Redesigning a nanobody against a BppU N-terminal domain-containing protein

The target is a BppU N-terminal domain-containing protein, with this sequence: MDSLRYVIGERKYVRLFVYSYKNEPFYVRAAEYELLNPAGEIETSGTCDVTAVENGTNILVLVEPKLEGTYTLKIDYDIGEEHLKKSVEIEVVADD

The starting nanobody, numbered sequentially rather than by an antibody scheme: QVKLEESGGGLVQAGGSLRLSCAASERLSSSYYVAWFRQAPGAEREFVAVISWSSGSTYYADSVKGRFTISRDNAKVTVYLQMNNLKREDTAVYFCAVFEADDKGFLFENDGYWGQGTQVTVSS

Structure prediction before any mutation:
């Protein structure tokens, strides 16, 4: 999986889209995120924007990284009785 | 990194059949699922079918159940989609994708390694 790419100074959504392939109803609940900077420190955190659509669910996080380097976006969420985790890498490069 | 090449698309009359192939560039892990998705012009990409590489378990979207069959050939590292009784609404670009997933029933779009797509056009 390729990492996402930002230019320093950008503020844009990270979108995760979840498909259900077993044709069972599901709802993503309690979706929260932590954005870790290249030093491993939490830069921002909060609640994800979750929207169900016909074929799945969008999980959105508005990200504006302050430093150059590799960020880790950690997302915790619930589906049914399960508590699940997802990580996304974001590469932030210089604005030349 | 896994590369996928779809083939077998084309123009077919309604009621006809077509078989799509998805060849992987390298051996697939037992934790991988291989799926077909499709996207019609102006529409969102939608799930079609998935097969677990290790178990061979299959799952289908309701719109294609009974008409489409997903299968695999481990030796050729290839996944097939047999499409029968094709309808005009099946017209789309068909993509295969590989996901590292467990058997919990979910696939994250951004986790997939996607092929380039192959066009299927069903005419009246």
């Amino acid at each position: 999986m390729d990492s996402l790419r930002y230019v320093i100074g950008e503020r844009k959504y990270v979108r995760l889209f979840v498909y259900s392939y077993k044709n069972e109803p599901f709802y993503v609940r309690a979706a929260e995120y932590e954005l870790l900077n290249p030093a491993g420190e939490i830069e921002t955190s909060g609640t994800c924007d979750v929207t169900a659509v016909e074929n799945g669910t969008n999980i959105l996080v508005l990200v504006e990284p302050k430093l150059e380097g590799t960020y880790t976006l950690k997302i915790d969420y619930d589906i049914g009785e399960e508590h699940l985790k997802k990580s996304v890498e974001i590469e932030v490069v210089a604005d030349d | 990194q896994v590369k996928l090449e779809e083939s077998g698309g084309g123009l077919v009359q309604a009621g006809g059949s077509l078989r799509l192939s998805c060849a992987a560039s390298e051996r697939l892990s037992s934790s991988y699922y291989v799926a077909w998705f499709r996207q019609a012009p102006g529409a969102e990409r939608e799930f079609v079918a998935v097969i677990s590489w290790s178990s061979g378990s299959t799952y289908y979207a309701d719109s294609v159940k009974g008409r489409f069959t997903i299968s695999r050939d481990n030796a050729k590292v290839t996944v097939y989609l047999q499409m029968n009784n094709l309808k005009r609404e099946d017209t789309a670009v068909y993509f295969c994708a590989v996901f590292e997933a467990d058997d919990k029933g979910f696939l994250f779009e951004n986790d997939g390694y996607w092929g380039q797509g192959t066009q299927v056009t069903v005419s009246s």

All structures and binding outcomes here were computed, and none was measured.

Round 1 made the changes Tyr59Leu/Gly105Ser/Tyr113Trp, and the nanobody was predicted to bind far worse. Its Tyr59, in CDR2, had rested against target Tyr21 and Lys22, while Gly105, in CDR3, had formed a backbone-to-backbone hydrogen bond with that same Tyr21. Binder Tyr113 had only grazed target Met1. The variant had no reliable modelled placement, and no single change could be blamed.

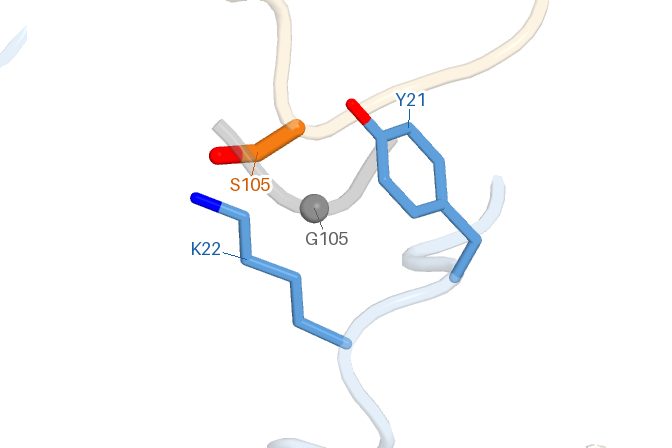
Gly105Ser near target Tyr21 and Lys22, with the old side chain in gray, the new one in orange and target residues in blue. Each close-up shows one of several predicted models, with close polar atoms joined by dashes; the text counts only contacts that most of the models share.

Round 2 tried Gly105Lys alone, which reduced predicted binding. The model could no longer place the nanobody with confidence. Glycine has no side chain and bends in ways other residues resist, so it may have helped CDR3 lie close against the target's Tyr21 loop.

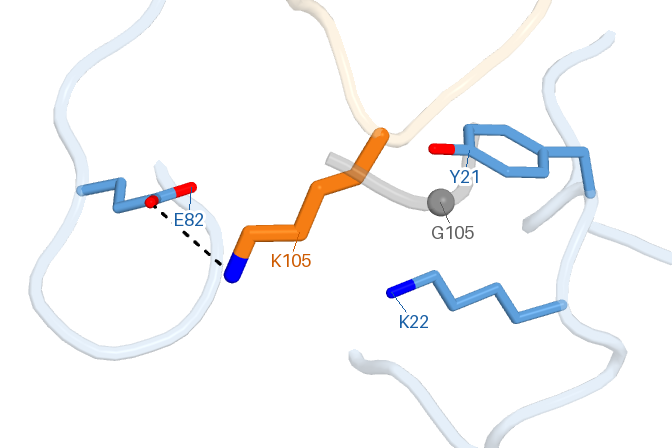
Gly105Lys with target Tyr21, Lys22 and Glu82.

In round 3, Gly105Pro/Asn110Pro heavily underperformed in silico and gave no dependable complex. Binder Asn110 had lain against Leu16 in a target strand. Proline restricts the backbone and lacks an amide hydrogen to donate, so either change could have disturbed the way CDR3 followed that strand.

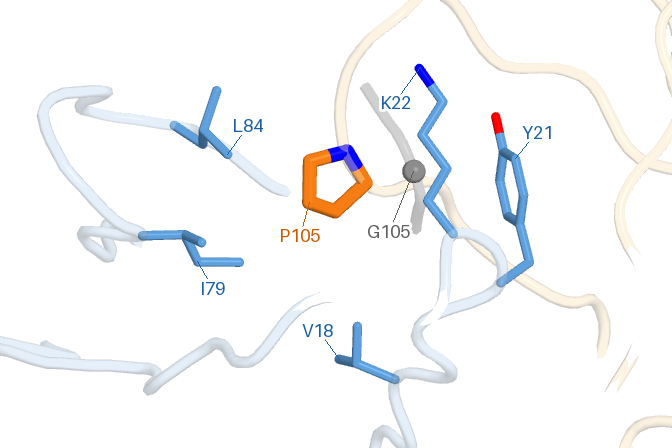
Gly105Pro, laid onto the earlier design's pose, with target Val18, Tyr21, Lys22 and Ile79.

Round 4 introduced Ser52Lys/Phe106Arg/Leu107Met, and predicted binding improved. In CDR3, Phe106 had touched target Val18, Phe26 and Ile79. Arginine kept the Phe26 and Ile79 contacts and added a salt bridge to target Glu82, plausibly because its long stem and charged tip suit a greasy patch bordered by an acid. Binder Met107 preserved the backbone hydrogen bond to target Tyr19, while its packing moved from Tyr21 to Tyr19.

Elsewhere, the nanobody's Asn110 gained hydrogen bonds to the backbone of target Arg15 and Phe17. Position 52, in CDR2, had no lasting contact before or after. The credit could not be divided, and all three changes were carried forward.

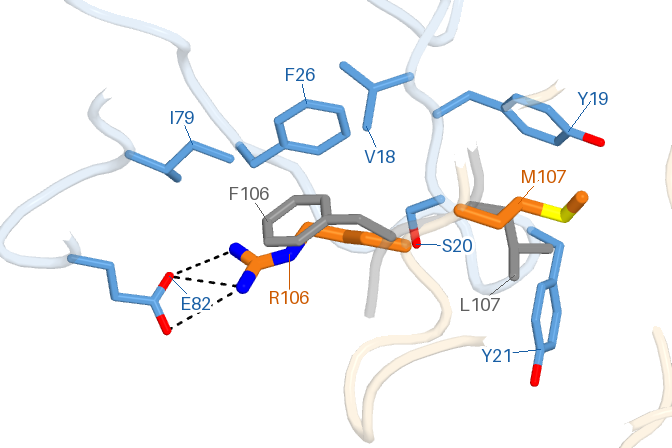
Phe106Arg and Leu107Met among target Val18, Tyr19, Tyr21, Phe26, Ile79 and Glu82.

Round 5 tested Asn110Met, which was predicted to bind worse than the best design so far. Methionine kept the contact with target Leu16 and reached Val88, but gave up asparagine's hydrogen bonds to the target backbone. Binder Asp111 also lost its salt bridge to target Lys86, which paired with binder Glu100 instead. In this setting, the extra hydrophobic contact apparently did not cover the losses.

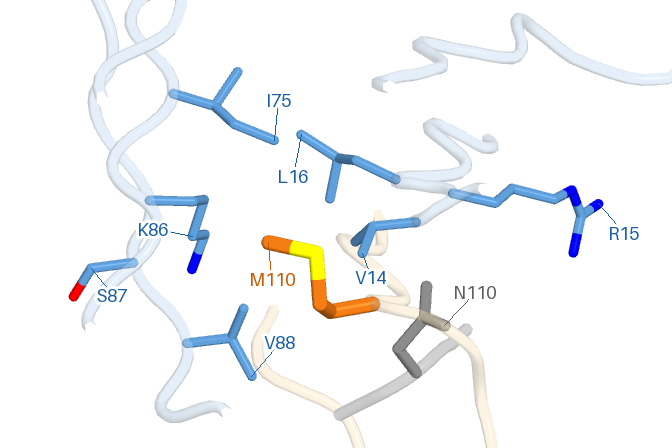
Asn110Met beside target Arg15, Leu16, Lys86 and Val88.

With Tyr59Phe/Gly105Ser/Asp111Asn, round 6 produced a nanobody far less likely to bind, by the model. The changes removed a hydroxyl from CDR2, replaced the CDR3 glycine and neutralized the acid that had paired with target Lys86. Its position on the target was uncertain, leaving their separate effects unknown.

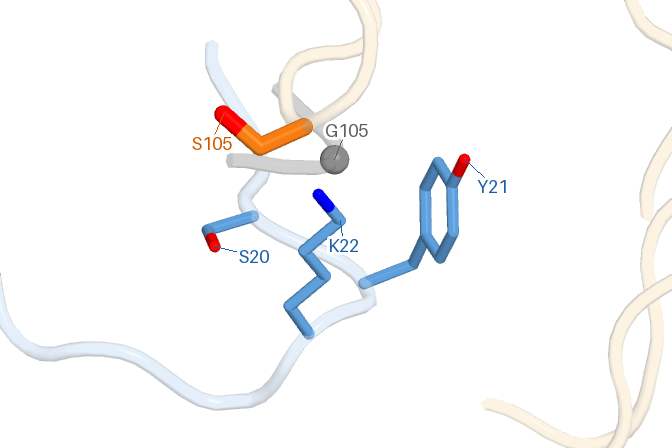
Gly105Ser next to target Ser20, Tyr21 and Lys22.

Round 7 changed one CDR3 residue, Lys104Tyr, and predicted binding fell sharply, with no trustworthy pose. The lysine had hydrogen-bonded to target Ser20 through its backbone, which a tyrosine could also do in principle. That contact therefore did not explain the drop, though a flexible positive side chain may have been a better neighbor for target Glu24 and Glu82.

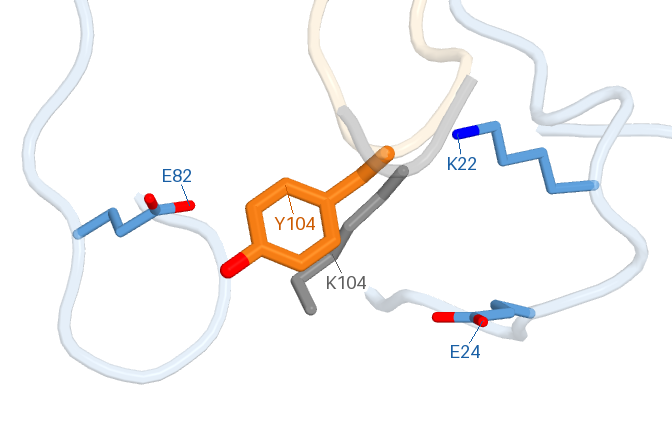
Lys104Tyr with target Lys22, Glu24 and Glu82.

Round 8 paired Tyr33Trp/Phe108Met, and the variant was predicted to bind much worse. Binder Tyr33, in CDR1, had only brushed target Tyr21, whereas Phe108, in CDR3, had sat among target Leu16, Val18, Tyr77 and Lys86. No convincing complex emerged. Losing that well-surrounded ring was a plausible cause, but so was crowding by the larger tryptophan.

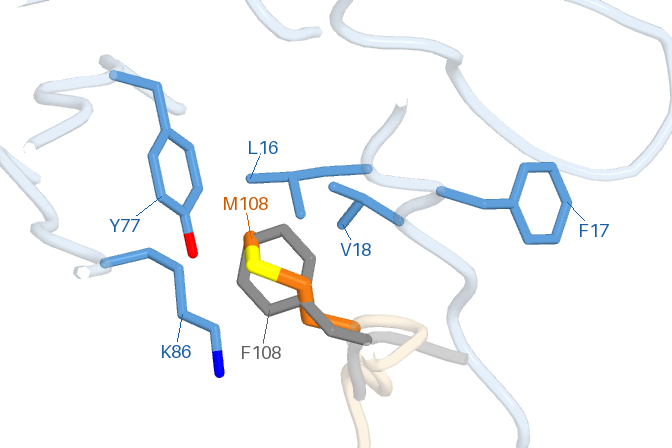
Phe108Met among target Leu16, Val18, Tyr77 and Lys86.

In round 9, Asp103Glu/Gly105His greatly reduced predicted binding. Both CDR3 positions had gripped the target loop through their backbones, Asp103 at target Lys22 and Gly105 at target Tyr21. The model found no firm placement, consistent with a cost for replacing the glycine, although the longer acid may have contributed.

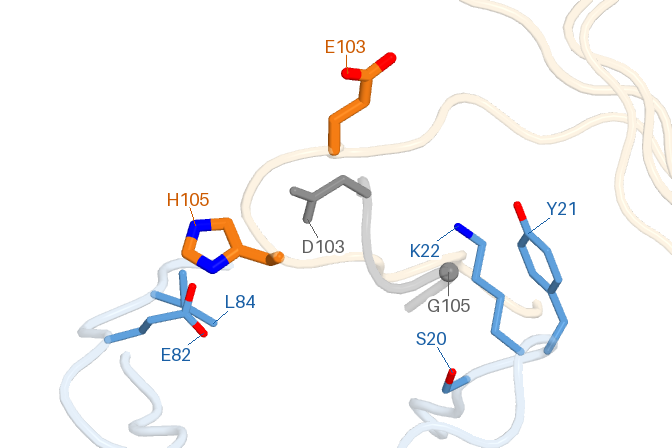
Asp103Glu and Gly105His, laid onto the earlier design's pose, near target Ser20, Tyr21, Lys22 and Glu82.

Round 10 made the single change Asp111Thr, which underperformed in silico. The aspartate had leaned on target Met1 and formed a salt bridge with Lys86, whereas the neutral threonine made only glancing contacts. Binder Glu100 took up the bridge to the target lysine, but this apparently did not make up for the lost aspartate.

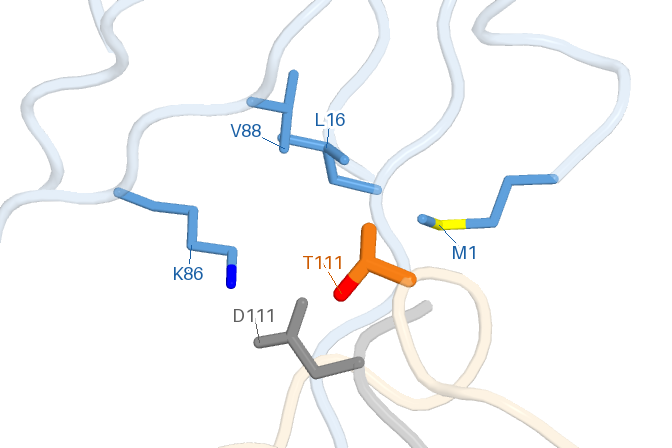
Asp111Thr with target Met1, Leu16, Lys86 and Val88.

Round 11 combined Val50Ile/Phe99Leu/Met107Val and was predicted to bind far worse, without a credible pose. Binder Val50, in CDR2, and Phe99, in CDR3, had both pressed against target Tyr21, and Met107 against target Tyr19. Every replacement was hydrophobic, suggesting that shape mattered around these rings as well as greasiness.

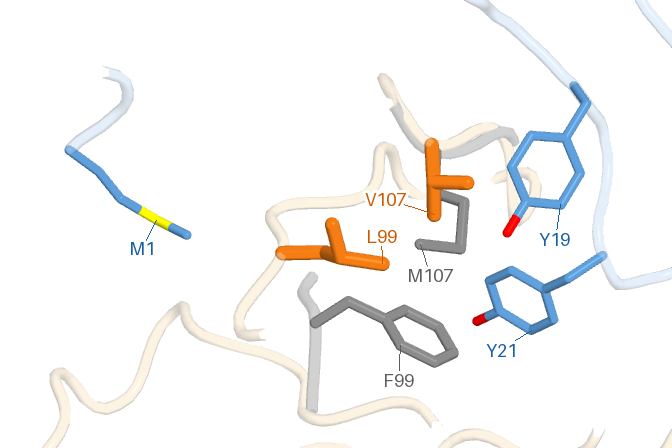
Met107Val and Phe99Leu with target Met1, Tyr19 and Tyr21.

Round 12 brought Tyr33Leu/Asp103Asn/Gly105Glu, a combination less likely to bind, by the model. Binder Leu33 sat more firmly on target Tyr21 than the tyrosine had, but Asn103 lost the backbone bond to target Lys22. Binder Glu105 kept its backbone bond to target Tyr21, so glycine was not strictly required for it. However, the new acid lay near target Glu24, where repulsion may have hurt.

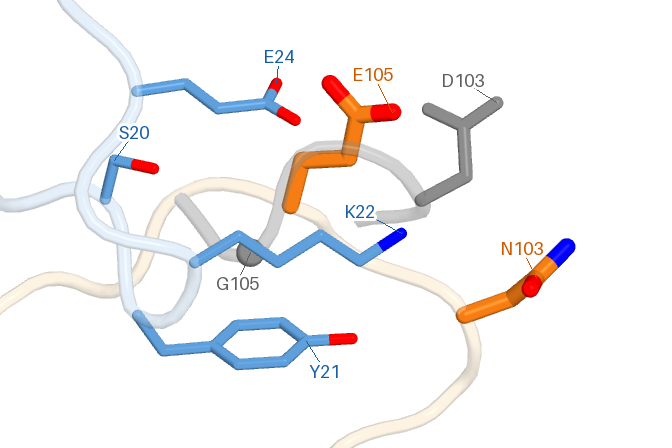
Gly105Glu and Asp103Asn near target Tyr21, Lys22 and Glu24.

After Tyr33Asn/Asp103Tyr in round 13, predicted binding was essentially unchanged. Binder Asn33 skimmed target Tyr21 much as its predecessor had, while Tyr103 traded the backbone bond to target Lys22 for light contact with Lys22 and Glu82. Neither original side chain seemed essential, and the round 4 design remained the best so far.

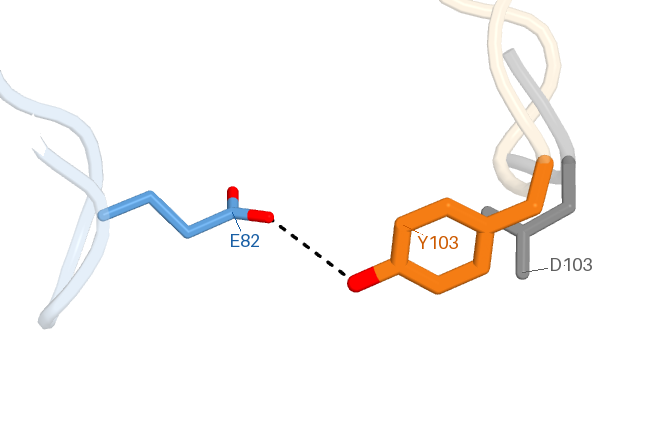
Asp103Tyr beside target Glu82.

Round 14 tried Met107Leu/Asn110Pro, and predicted binding declined. The restored leucine kept the backbone bond to target Tyr19 and packed on Tyr21 again. Proline lost asparagine's hydrogen bonds and its contact with target Leu16, and binder Phe108 also came away from that leucine. This loosening along the strand pointed toward the proline, though it was not tested alone.

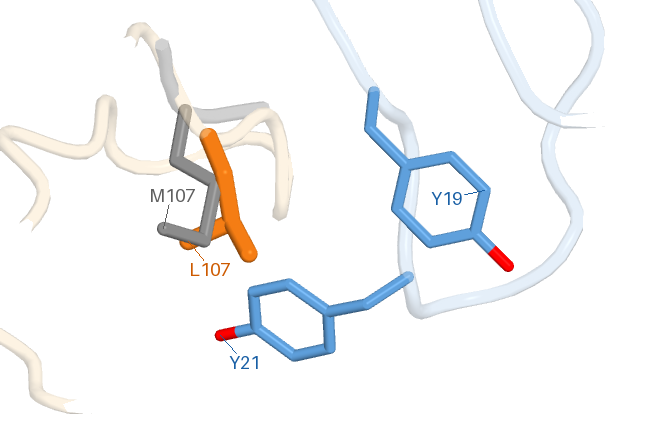
Met107Leu with target Tyr19 and Tyr21.

In round 15, Tyr59Asp/Lys104Met/Arg106Lys underperformed in silico by a wide margin. The set removed the CDR2 ring that lay on target Tyr21 and Lys22, took the charge off binder position 104 and shortened the residue bridging to target Glu82. With the pose unresolved, any of these could have been responsible.

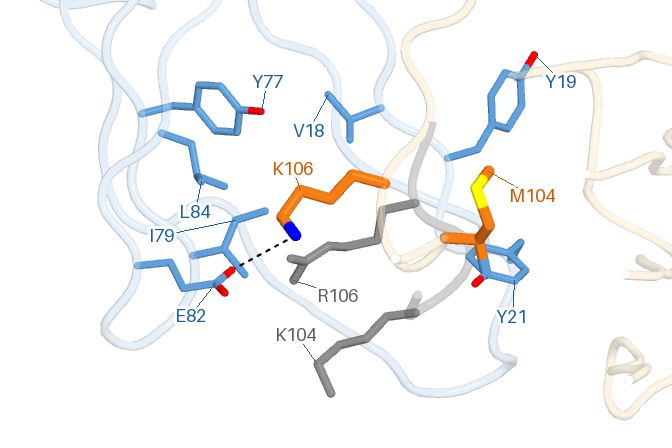
Arg106Lys and Lys104Met near target Val18, Tyr77, Ile79 and Glu82.

Round 16 replaced two CDR3 acids through Glu109Gln/Asp111Trp, and the result was predicted to bind worse. Binder Glu109 had formed a salt bridge with target Arg15 and a backbone hydrogen bond with Phe17, and glutamine kept neither as the pose shifted. Tryptophan gave up the bridge to target Lys86 but reached a hydrophobic patch of Leu4, Val14, Ile75 and Val88. The new packing seemingly did not repay the lost polar contacts.

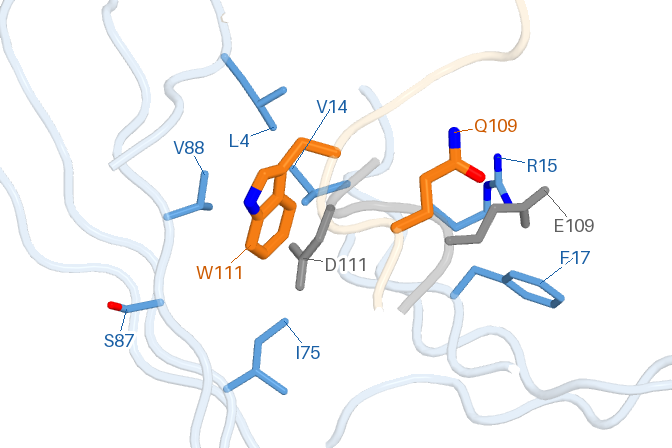
Asp111Trp and Glu109Gln, with the old binder laid onto the new pose, near target Leu4, Val14, Arg15, Phe17 and Val88.

Round 17 reversed a charge with Lys104Glu, which lowered predicted binding. The backbone bond to target Ser20 disappeared, and the new carboxylate sat close to target Glu24. Together with the tyrosine in round 7, this suggested that the acidic surroundings favored a positive residue here.

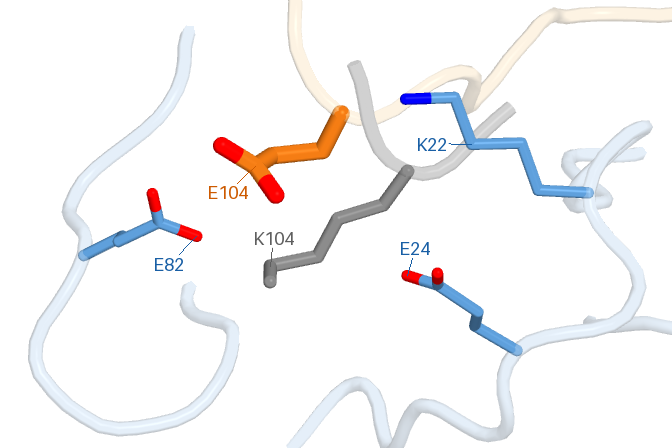
Lys104Glu near target Lys22, Glu24 and Glu82.

Round 18 joined Tyr33Leu/Asn110Met and far outperformed the best design so far in silico. The pose shifted, with binder Leu33 settling against target Tyr21 and Met110 exchanging asparagine's hydrogen bonds for packing on target Val14, Leu16 and Val88. The nanobody's framework Phe37 and its Phe99 both gained contact with target Phe17, and Arg106 reached target Val18. Backbone bonds from binder positions 103 and 104 were lost, as was the contact between Phe108 and target Tyr77.

Asn110Met alone had reduced predicted binding in round 5, so adding Leu33 reversed the outcome. Perhaps the smaller CDR1 residue let the nanobody settle where methionine fitted better. Leucine was never tried alone, and the changes were carried forward as a pair.

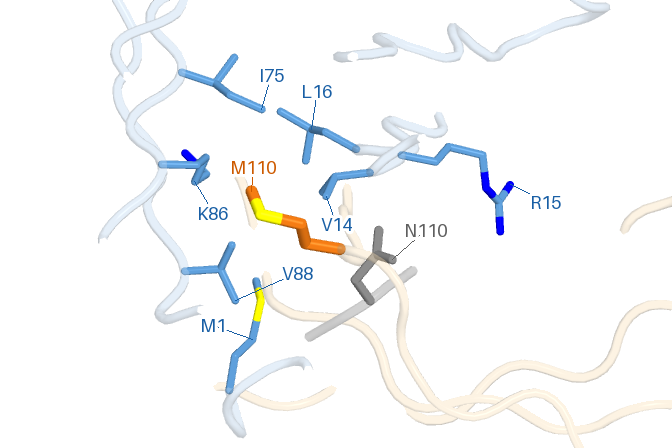
Asn110Met among target Val14, Leu16, Ile75 and Val88.

Round 19 lengthened a CDR3 acid with Asp102Glu, and the nanobody was predicted to bind better. In the shifted pose, Asp102 had formed a salt bridge with target Lys86. Glutamate kept it and added a hydrogen bond to target Tyr77, probably thanks to its extra reach. The change was kept, although binder Lys104 lost a salt bridge to target Glu82.

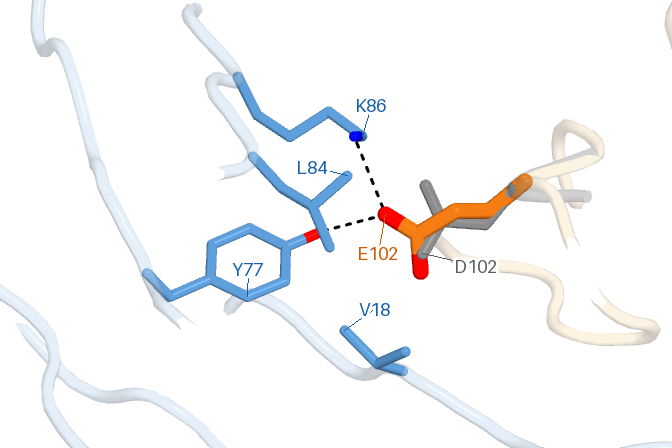
Asp102Glu with target Val18, Tyr77, Leu84 and Lys86.

The best design overall carried Tyr33Leu/Ser52Lys/Asp102Glu/Phe106Arg/Leu107Met/Asn110Met. It had a confidently modelled interface and was predicted to bind far better than the starting nanobody.

Its sequence: QVKLEESGGGLVQAGGSLRLSCAASERLSSSYLVAWFRQAPGAEREFVAVIKWSSGSTYYADSVKGRFTISRDNAKVTVYLQMNNLKREDTAVYFCAVFEAEDKGRMFEMDGYWGQGTQVTVSS

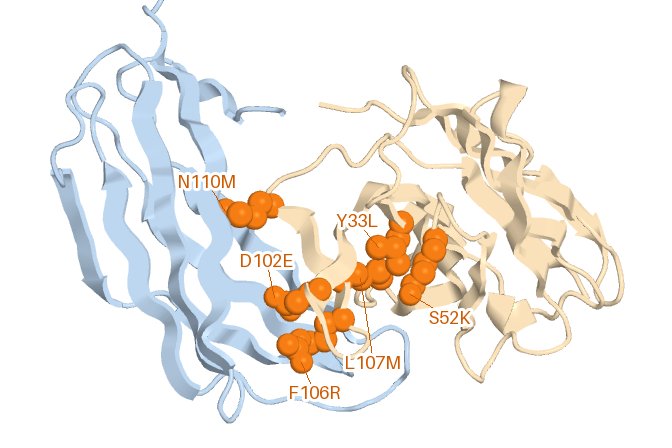
The whole final complex, with the target in pale blue, the binder in pale orange and side chains that differ from the start as orange spheres.

The predictions favor a binder whose CDR3 runs along the target from Arg15 to Tyr21, with backbone hydrogen bonds from binder positions 105, 107, 109 and 111. Glycine was the preferred residue at 105, where every variant carrying a replacement fared worse. The target's Phe17, Tyr19 and Tyr21 call for well-fitted hydrophobic and aromatic partners, supplied by binder Leu33, Phe37, Phe47, Val50, Tyr59, Phe99 and Met107. Binder Phe108 and Met110 cover the patch around target Leu16, with the methionine favored only alongside Leu33.

Around this core, the model favors matched charges with enough reach: binder Arg106 for target Glu82, Glu109 for target Arg15, and Glu102 for target Lys86 and Tyr77. Lysine at binder position 104 and aspartate at 111 also beat their tested replacements. The predictions argue against acids near target Glu24, prolines in this stretch of CDR3, and trading the acids at binder positions 109 and 111 for neutral bulk.